Variants of a minibinder against bacterial ribosomal protein uL24

Target, large ribosomal subunit protein uL24: MLGFSLNVKKNDQVAVITGKDKGKQGKVLRILRAKGKVIIEGVNQKKKHSRPTGKNPQGGIIEIDAPIHISNVMVICPNCSKLTRIGKKFLGNGKKVRICKKCQEVIEK

Starting binder, 65 residues: GPMDESVENLVMFMIHIYGELDDDEADRLVLEGERLVRAQGAESEAEMYDVIAPLFEAFFKAKNQ

Folding the sequences together gives this model.
Amino acid sequence: MLGFSLNVKKNDQVAVITGKDKGKQGKVLRILRAKGKVIIEGVNQKKKHSRPTGKNPQGGIIEIDAPIHISNVMVICPNCSKLTRIGKKFLGNGKKVRICKKCQEVIEK
Amino acid sequence: GPMDESVENLVMFMIHIYGELDDDEADRLVLEGERLVRAQGAESEAEMYDVIAPLFEAFFKAKNQ
């Protein structure tokens, strides 16, 4: 089961460019490809009441970073620190890598 | 919609509790949770929770075999 093809990857630094969290930045913790959404550390935080369960017998109130749509974020290039769109480039061995469209440097991982 | 976002949030909540899912597993559980919530007609958060929590328990039971 596969969802959207995304240029954003886990551990990318991203900025929120629209919506109620506009201007916030954080590391991508998880990608929900089927929904086209990402979870960003410290962004779109929600509190939820947890019932006691077998795995969490204590229960209580837990705070989570809730998913936001990928269209609301842009990658922060680790090389030039600017908000950027992501390009693709084929290396000599056929491997495809991401390129920062601002500084043209390869974005590893 | 609002129901889909509620299920997504509950799944993230359950992942926080269980802590042992990769992204593909999380995707599957969101989609299955949405399907079950719709099939059972769950409308309140408590009803959705009652649908989704057993889904996670069954998933981890099978995964740990």

The site combined a nonpolar surface (target L32, I39, I62, I64 and P67) with basic side chains, including target K10, R30, K35, K37 and K48. Binder helix 1 covered the nonpolar surface, the following loop and helix 2 ran along target R30 to K35, and helix 3 reached target K48. All structures and outcomes were computed rather than measured, so each statement about binding is a prediction from a modeled interface. Each round mutated the baseline, the best binder up to that point.

In round 1, V30I in helix 2 was predicted to be strongly beneficial and was carried forward. Both side chains lay against target K35, and the extra carbon of isoleucine may have fitted the lysine's aliphatic stem better. The contacts did not explain so large a gain, since some were lost elsewhere, including that of binder M12 with target L32.

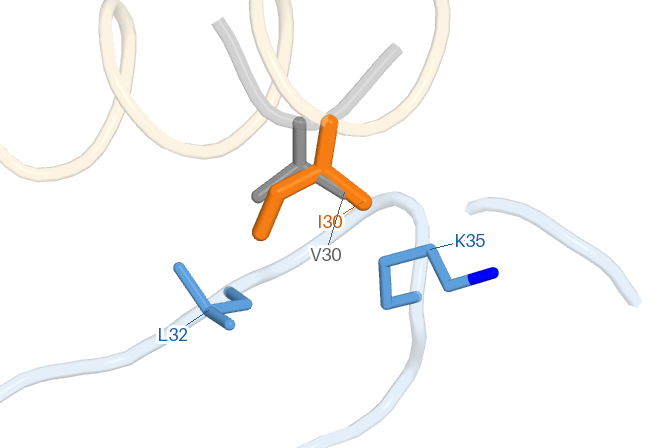
V30I is shown near target L32 and K35, with the old side chain gray, the new one orange and target residues blue. Each close-up shows one of several predicted models, with close polar atoms joined by dashes; a bond that most other predictions lack is treated as absent in the text.

Round 2 combined E8K in helix 1 with L21H in the loop and was expected to reduce affinity sharply. Binder E8 had formed salt bridges with target K35 and K37, and the backbone of binder L21 had hydrogen-bonded to target R30. The variant could not be placed reliably, so repulsion between lysines was only a possible cause.

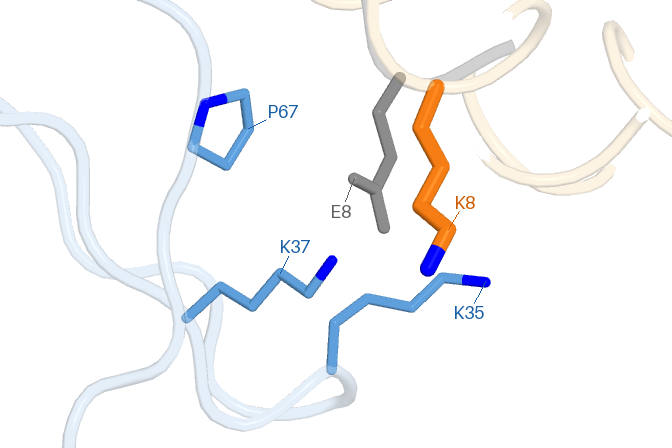
E8K is shown with target K35, K37 and P67.

In round 3, M12L in helix 1 was far inferior by the score. Methionine had touched target I39, I64 and P67, whereas leucine no longer reached I64. Contacts gained elsewhere did not compensate, suggesting that this surface suited a long, flexible side chain.

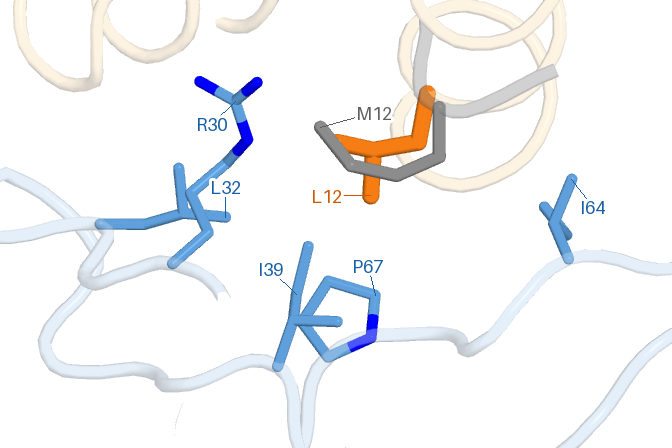
M12L is shown among target L32, I39, I64 and P67.

Round 4 paired E8Y with L31W in helix 2 and was expected to hurt greatly. It removed the charge facing target K35 and K37 and enlarged the side chain resting on target A34. No dependable complex emerged to show which change mattered.

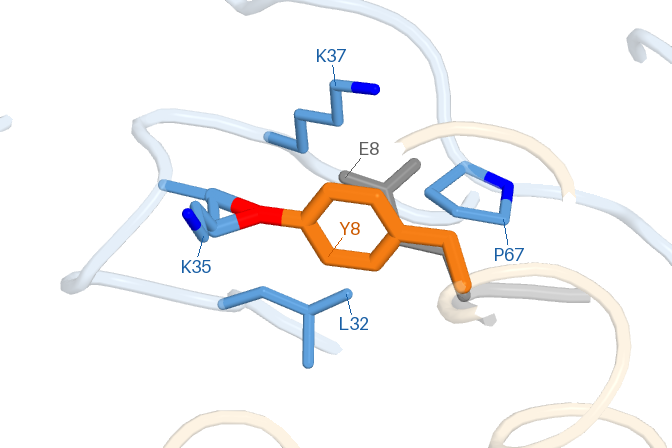
E8Y is shown beside target L32, K35, K37 and P67.

In round 5, E8Q with I30R was predicted to be highly deleterious. Glutamine neutralized binder position 8, and arginine put a positive charge where isoleucine had met target K35. Both changes plausibly disfavored this basic patch, although the binding geometry was uncertain.

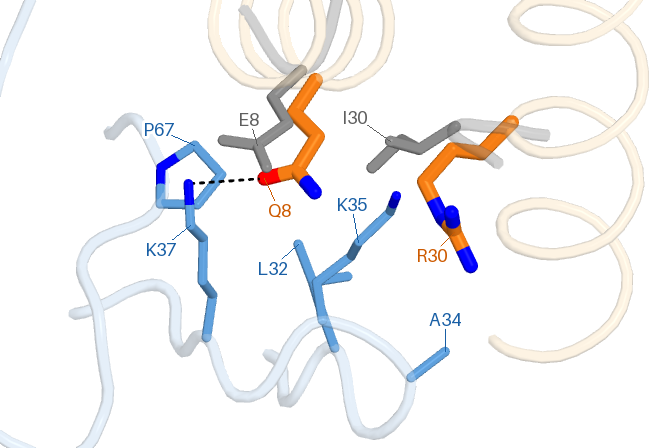
E8Q and I30R are shown with target L32, A34, K35 and K37.

Round 6 introduced E8R with E45L in helix 3 and was much inferior by the score. The original glutamates had paired with target K35 and K37 and with target K48, respectively. Poorer charge complementarity was a reasonable inference, but the variant lacked a trustworthy placement.

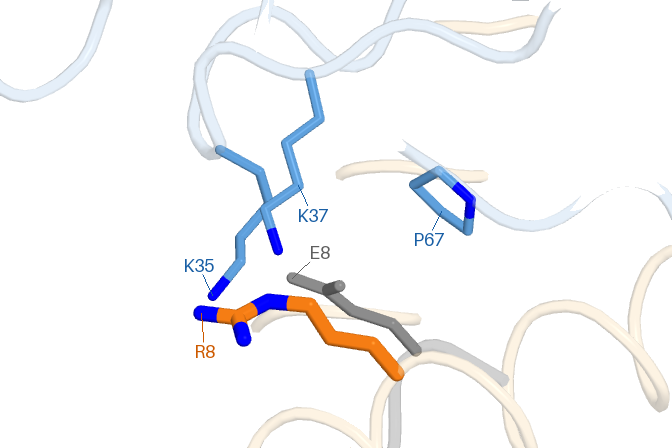
E8R, laid onto the earlier design's pose, is shown near target K35, K37 and P67.

In round 7, F13M in helix 1 and Y49H in helix 3 were together expected to enhance affinity, and both entered the baseline. Methionine kept phenylalanine's contacts with target K48 and I62, gave up K46, K47 and I64, and added S50. Tyrosine had lacked a steady partner, whereas histidine lay against target S50 and R51 and hydrogen-bonded to the R51 backbone. This new anchor may have helped, but neither mutation was tested alone.

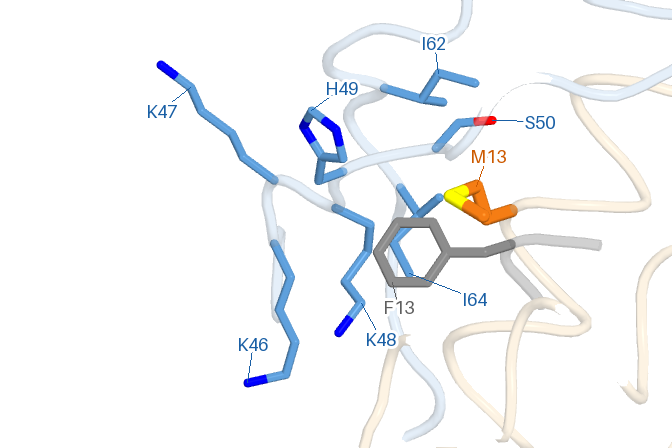
F13M is shown with target K46, K48, S50, I62 and I64.

Round 8, with D22R in the loop and D27Y in helix 2, was predicted to be deleterious. Arginine lost the binder's backbone hydrogen bond from position 22 to target R30. Tyrosine touched target A34 and K35 but lacked aspartate's hydrogen bonds to the backbone of target R33 and A34. A small carboxylate probably suited the start of that target helix better.

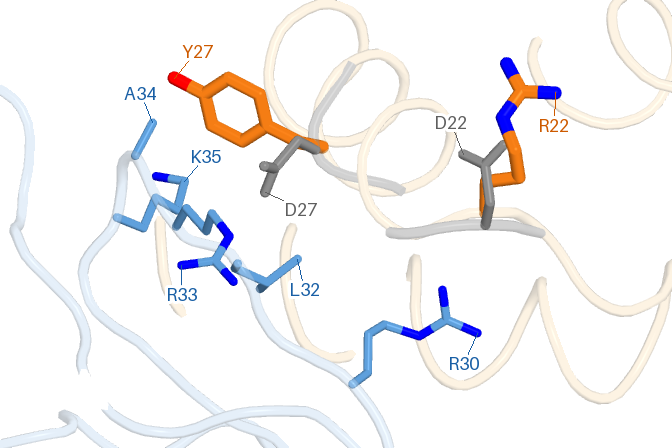
D27Y and D22R are shown along target R30, R33, A34 and K35.

In round 9, E8M was predicted to be neutral and was not retained. Methionine gave up the salt bridge to target K37, still lay along target K35 and K37, and reached P67. The charge was thus dispensable in this baseline, perhaps because nonpolar contact replaced it.

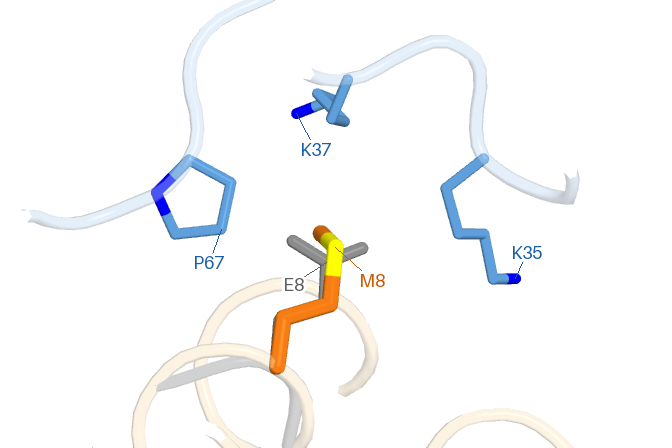
E8M is shown against target K35, K37 and P67.

In round 10, E57Y in helix 3 was expected to hurt substantially. Glutamate had hydrogen-bonded to the backbone of target G54, while tyrosine found no lasting contact. Binder M12 also lost target L32 and I64, so the penalty may have reflected a wider shift, despite new hydrogen bonds to target R51 and K55.

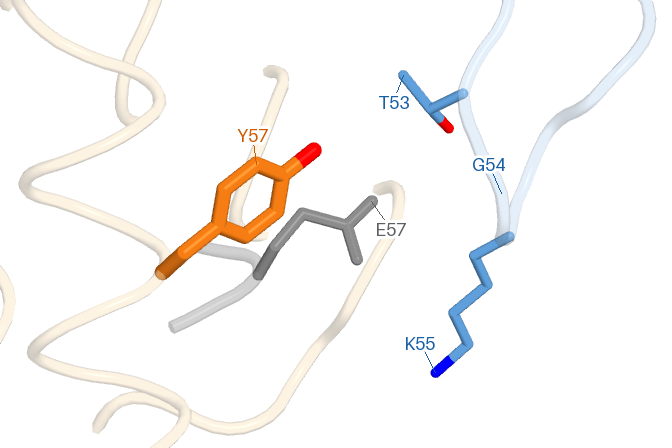
E57Y is shown near target T53, G54 and K55.

Round 11 combined D4W in helix 1 with D22W and was far inferior by the score. Binder position 4 lost its salt bridge to target K35, and position 22 exchanged its backbone hydrogen bond to target R30 for a glancing contact. Neither tryptophan appeared to find a surface to bury against.

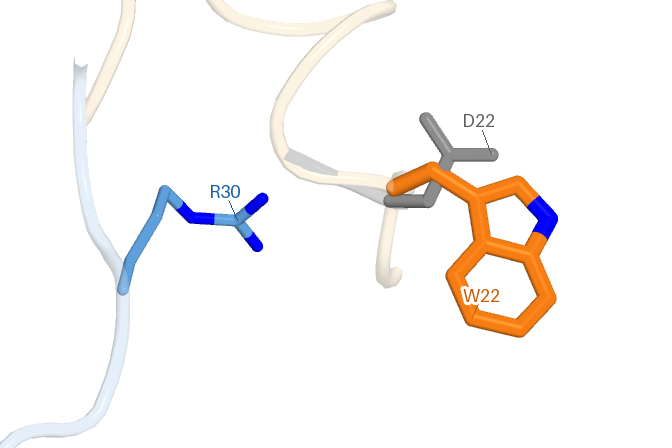
D22W is shown beside target R30.

In round 12, I17Q in helix 1 with E45F was expected to reduce affinity greatly. Glutamine kept isoleucine's contact with target I62, lost K55, and hydrogen-bonded to target S50 and the R51 backbone. Phenylalanine touched target K48 but could not preserve the salt bridge. The new hydrogen bonds apparently did not offset the lost nonpolar and ionic contacts.

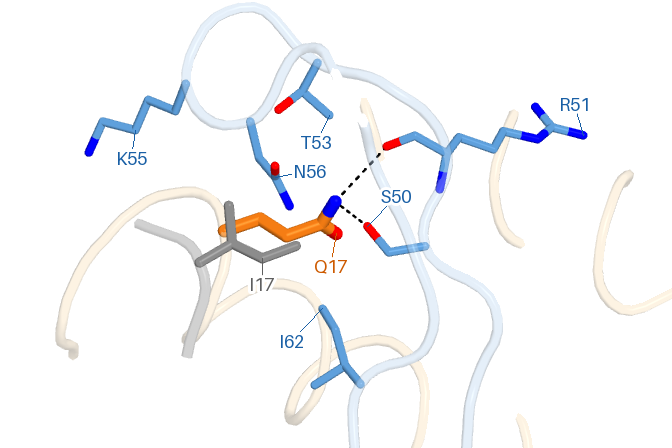
I17Q is shown with target S50, R51, K55 and I62.

Round 13 paired D4N with E34A in helix 2 and was predicted to be deleterious. Both acids had formed salt bridges with target K35, which asparagine only grazed and alanine did not hold. This suggested that the lysine favored an acidic partner.

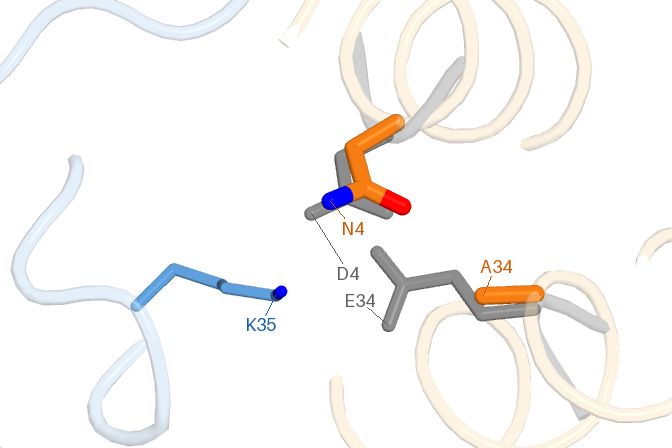
D4N and E34A are shown around target K35.

In round 14, I17V with L21A was inferior by the score. Alanine preserved the backbone hydrogen bond to target R30. Isoleucine had rested against target K55 and I62, while valine only brushed S50, N56 and I62. Binder N9 and M12 also lost target I64, consistent with a looser helix 1.

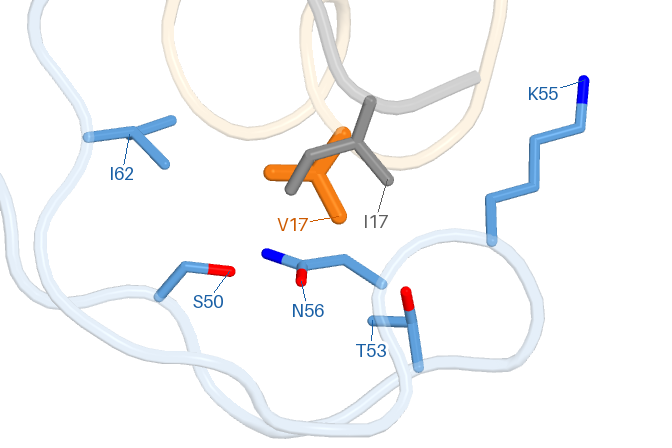
I17V is shown near target S50, K55, N56 and I62.

In round 15, H16K in helix 1 with L21V was expected to help, and both were kept. Histidine had touched target I62, whereas lysine also reached I64 and hydrogen-bonded to the backbone of target E63. Valine maintained the backbone bond to target R30, while binder E57 lost its bond to target G54. Lysine's reach offered a plausible explanation, though its effect was not isolated.

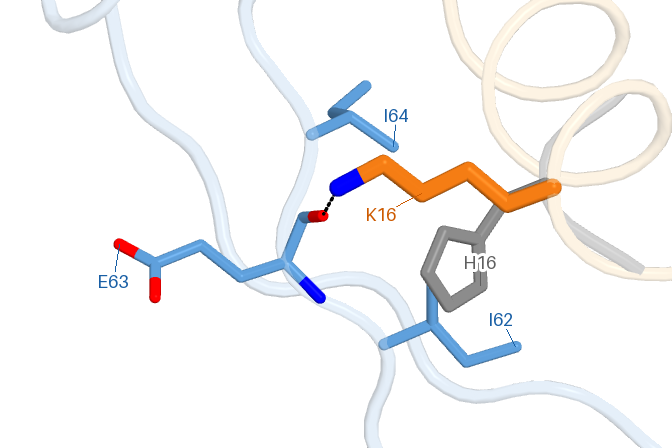
H16K is shown along target I62, E63 and I64.

Round 16 combined E8R with D27S and was predicted to be strongly deleterious. It reversed the charge facing target K37 and removed the carboxylate that had engaged the backbone of target R33 and A34. The modeled complex was too uncertain to establish a cause.

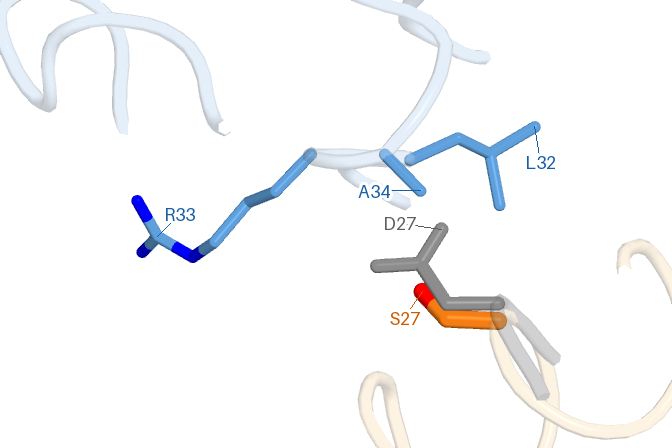
D27S, laid onto the earlier design's pose, is shown with target L32, R33 and A34.

In round 17, D23W in helix 2 was expected to reduce affinity. Aspartate had formed salt bridges with target K10 and R30 and a hydrogen bond to the target I31 backbone. Tryptophan instead leaned against target R33, probably a poor substitute for that polar network.

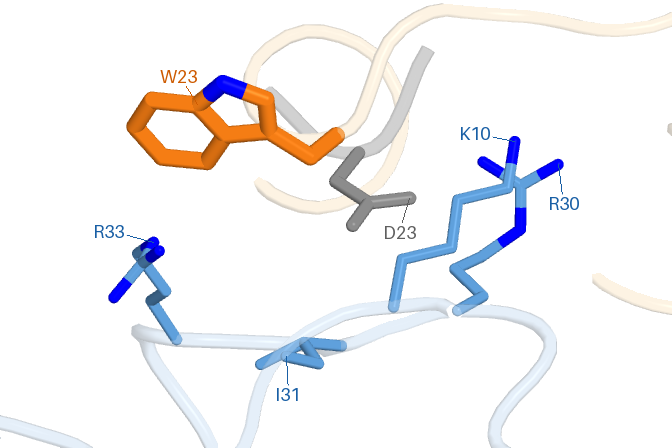
D23W is shown among target K10, R30, I31 and R33.

The best design came from round 15, carried F13M, H16K, L21V, V30I and Y49H, and was far superior to the start by the score, with a confidently modeled interface.

Final binder: GPMDESVENLVMMMIKIYGEVDDDEADRLILEGERLVRAQGAESEAEMHDVIAPLFEAFFKAKNQ

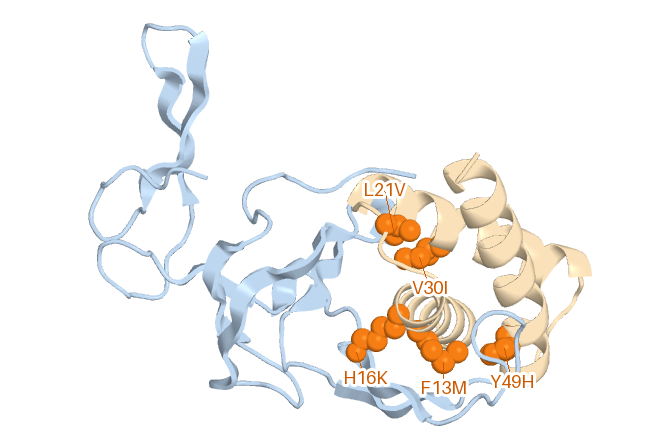
The final complex is shown with the target pale blue, the binder pale orange and side chains that differ from the start as orange spheres.

Overall, the predictions favored long, largely aliphatic side chains on binder helix 1: M12 across target L32, I39, I64 and P67, with M13, K16 and I17 around target I62. They also favored isoleucine at binder position 30 and, in combination with M13, histidine at 49 beside target R51. Around this core they favored acids, with binder D23 facing target K10 and R30, binder D27 at the target R33 and A34 backbone, and binder E34 and E45 facing target K35 and K48. Among these acids, only D23 was tested alone. Binder position 21 acted through its backbone, and position 8 tolerated methionine in place of glutamate. The predictions disfavored leucine at 12 and aromatic replacements for acids, as well as paired mutations that included a smaller or polar residue at 17 or a positive charge facing target K35 and K37.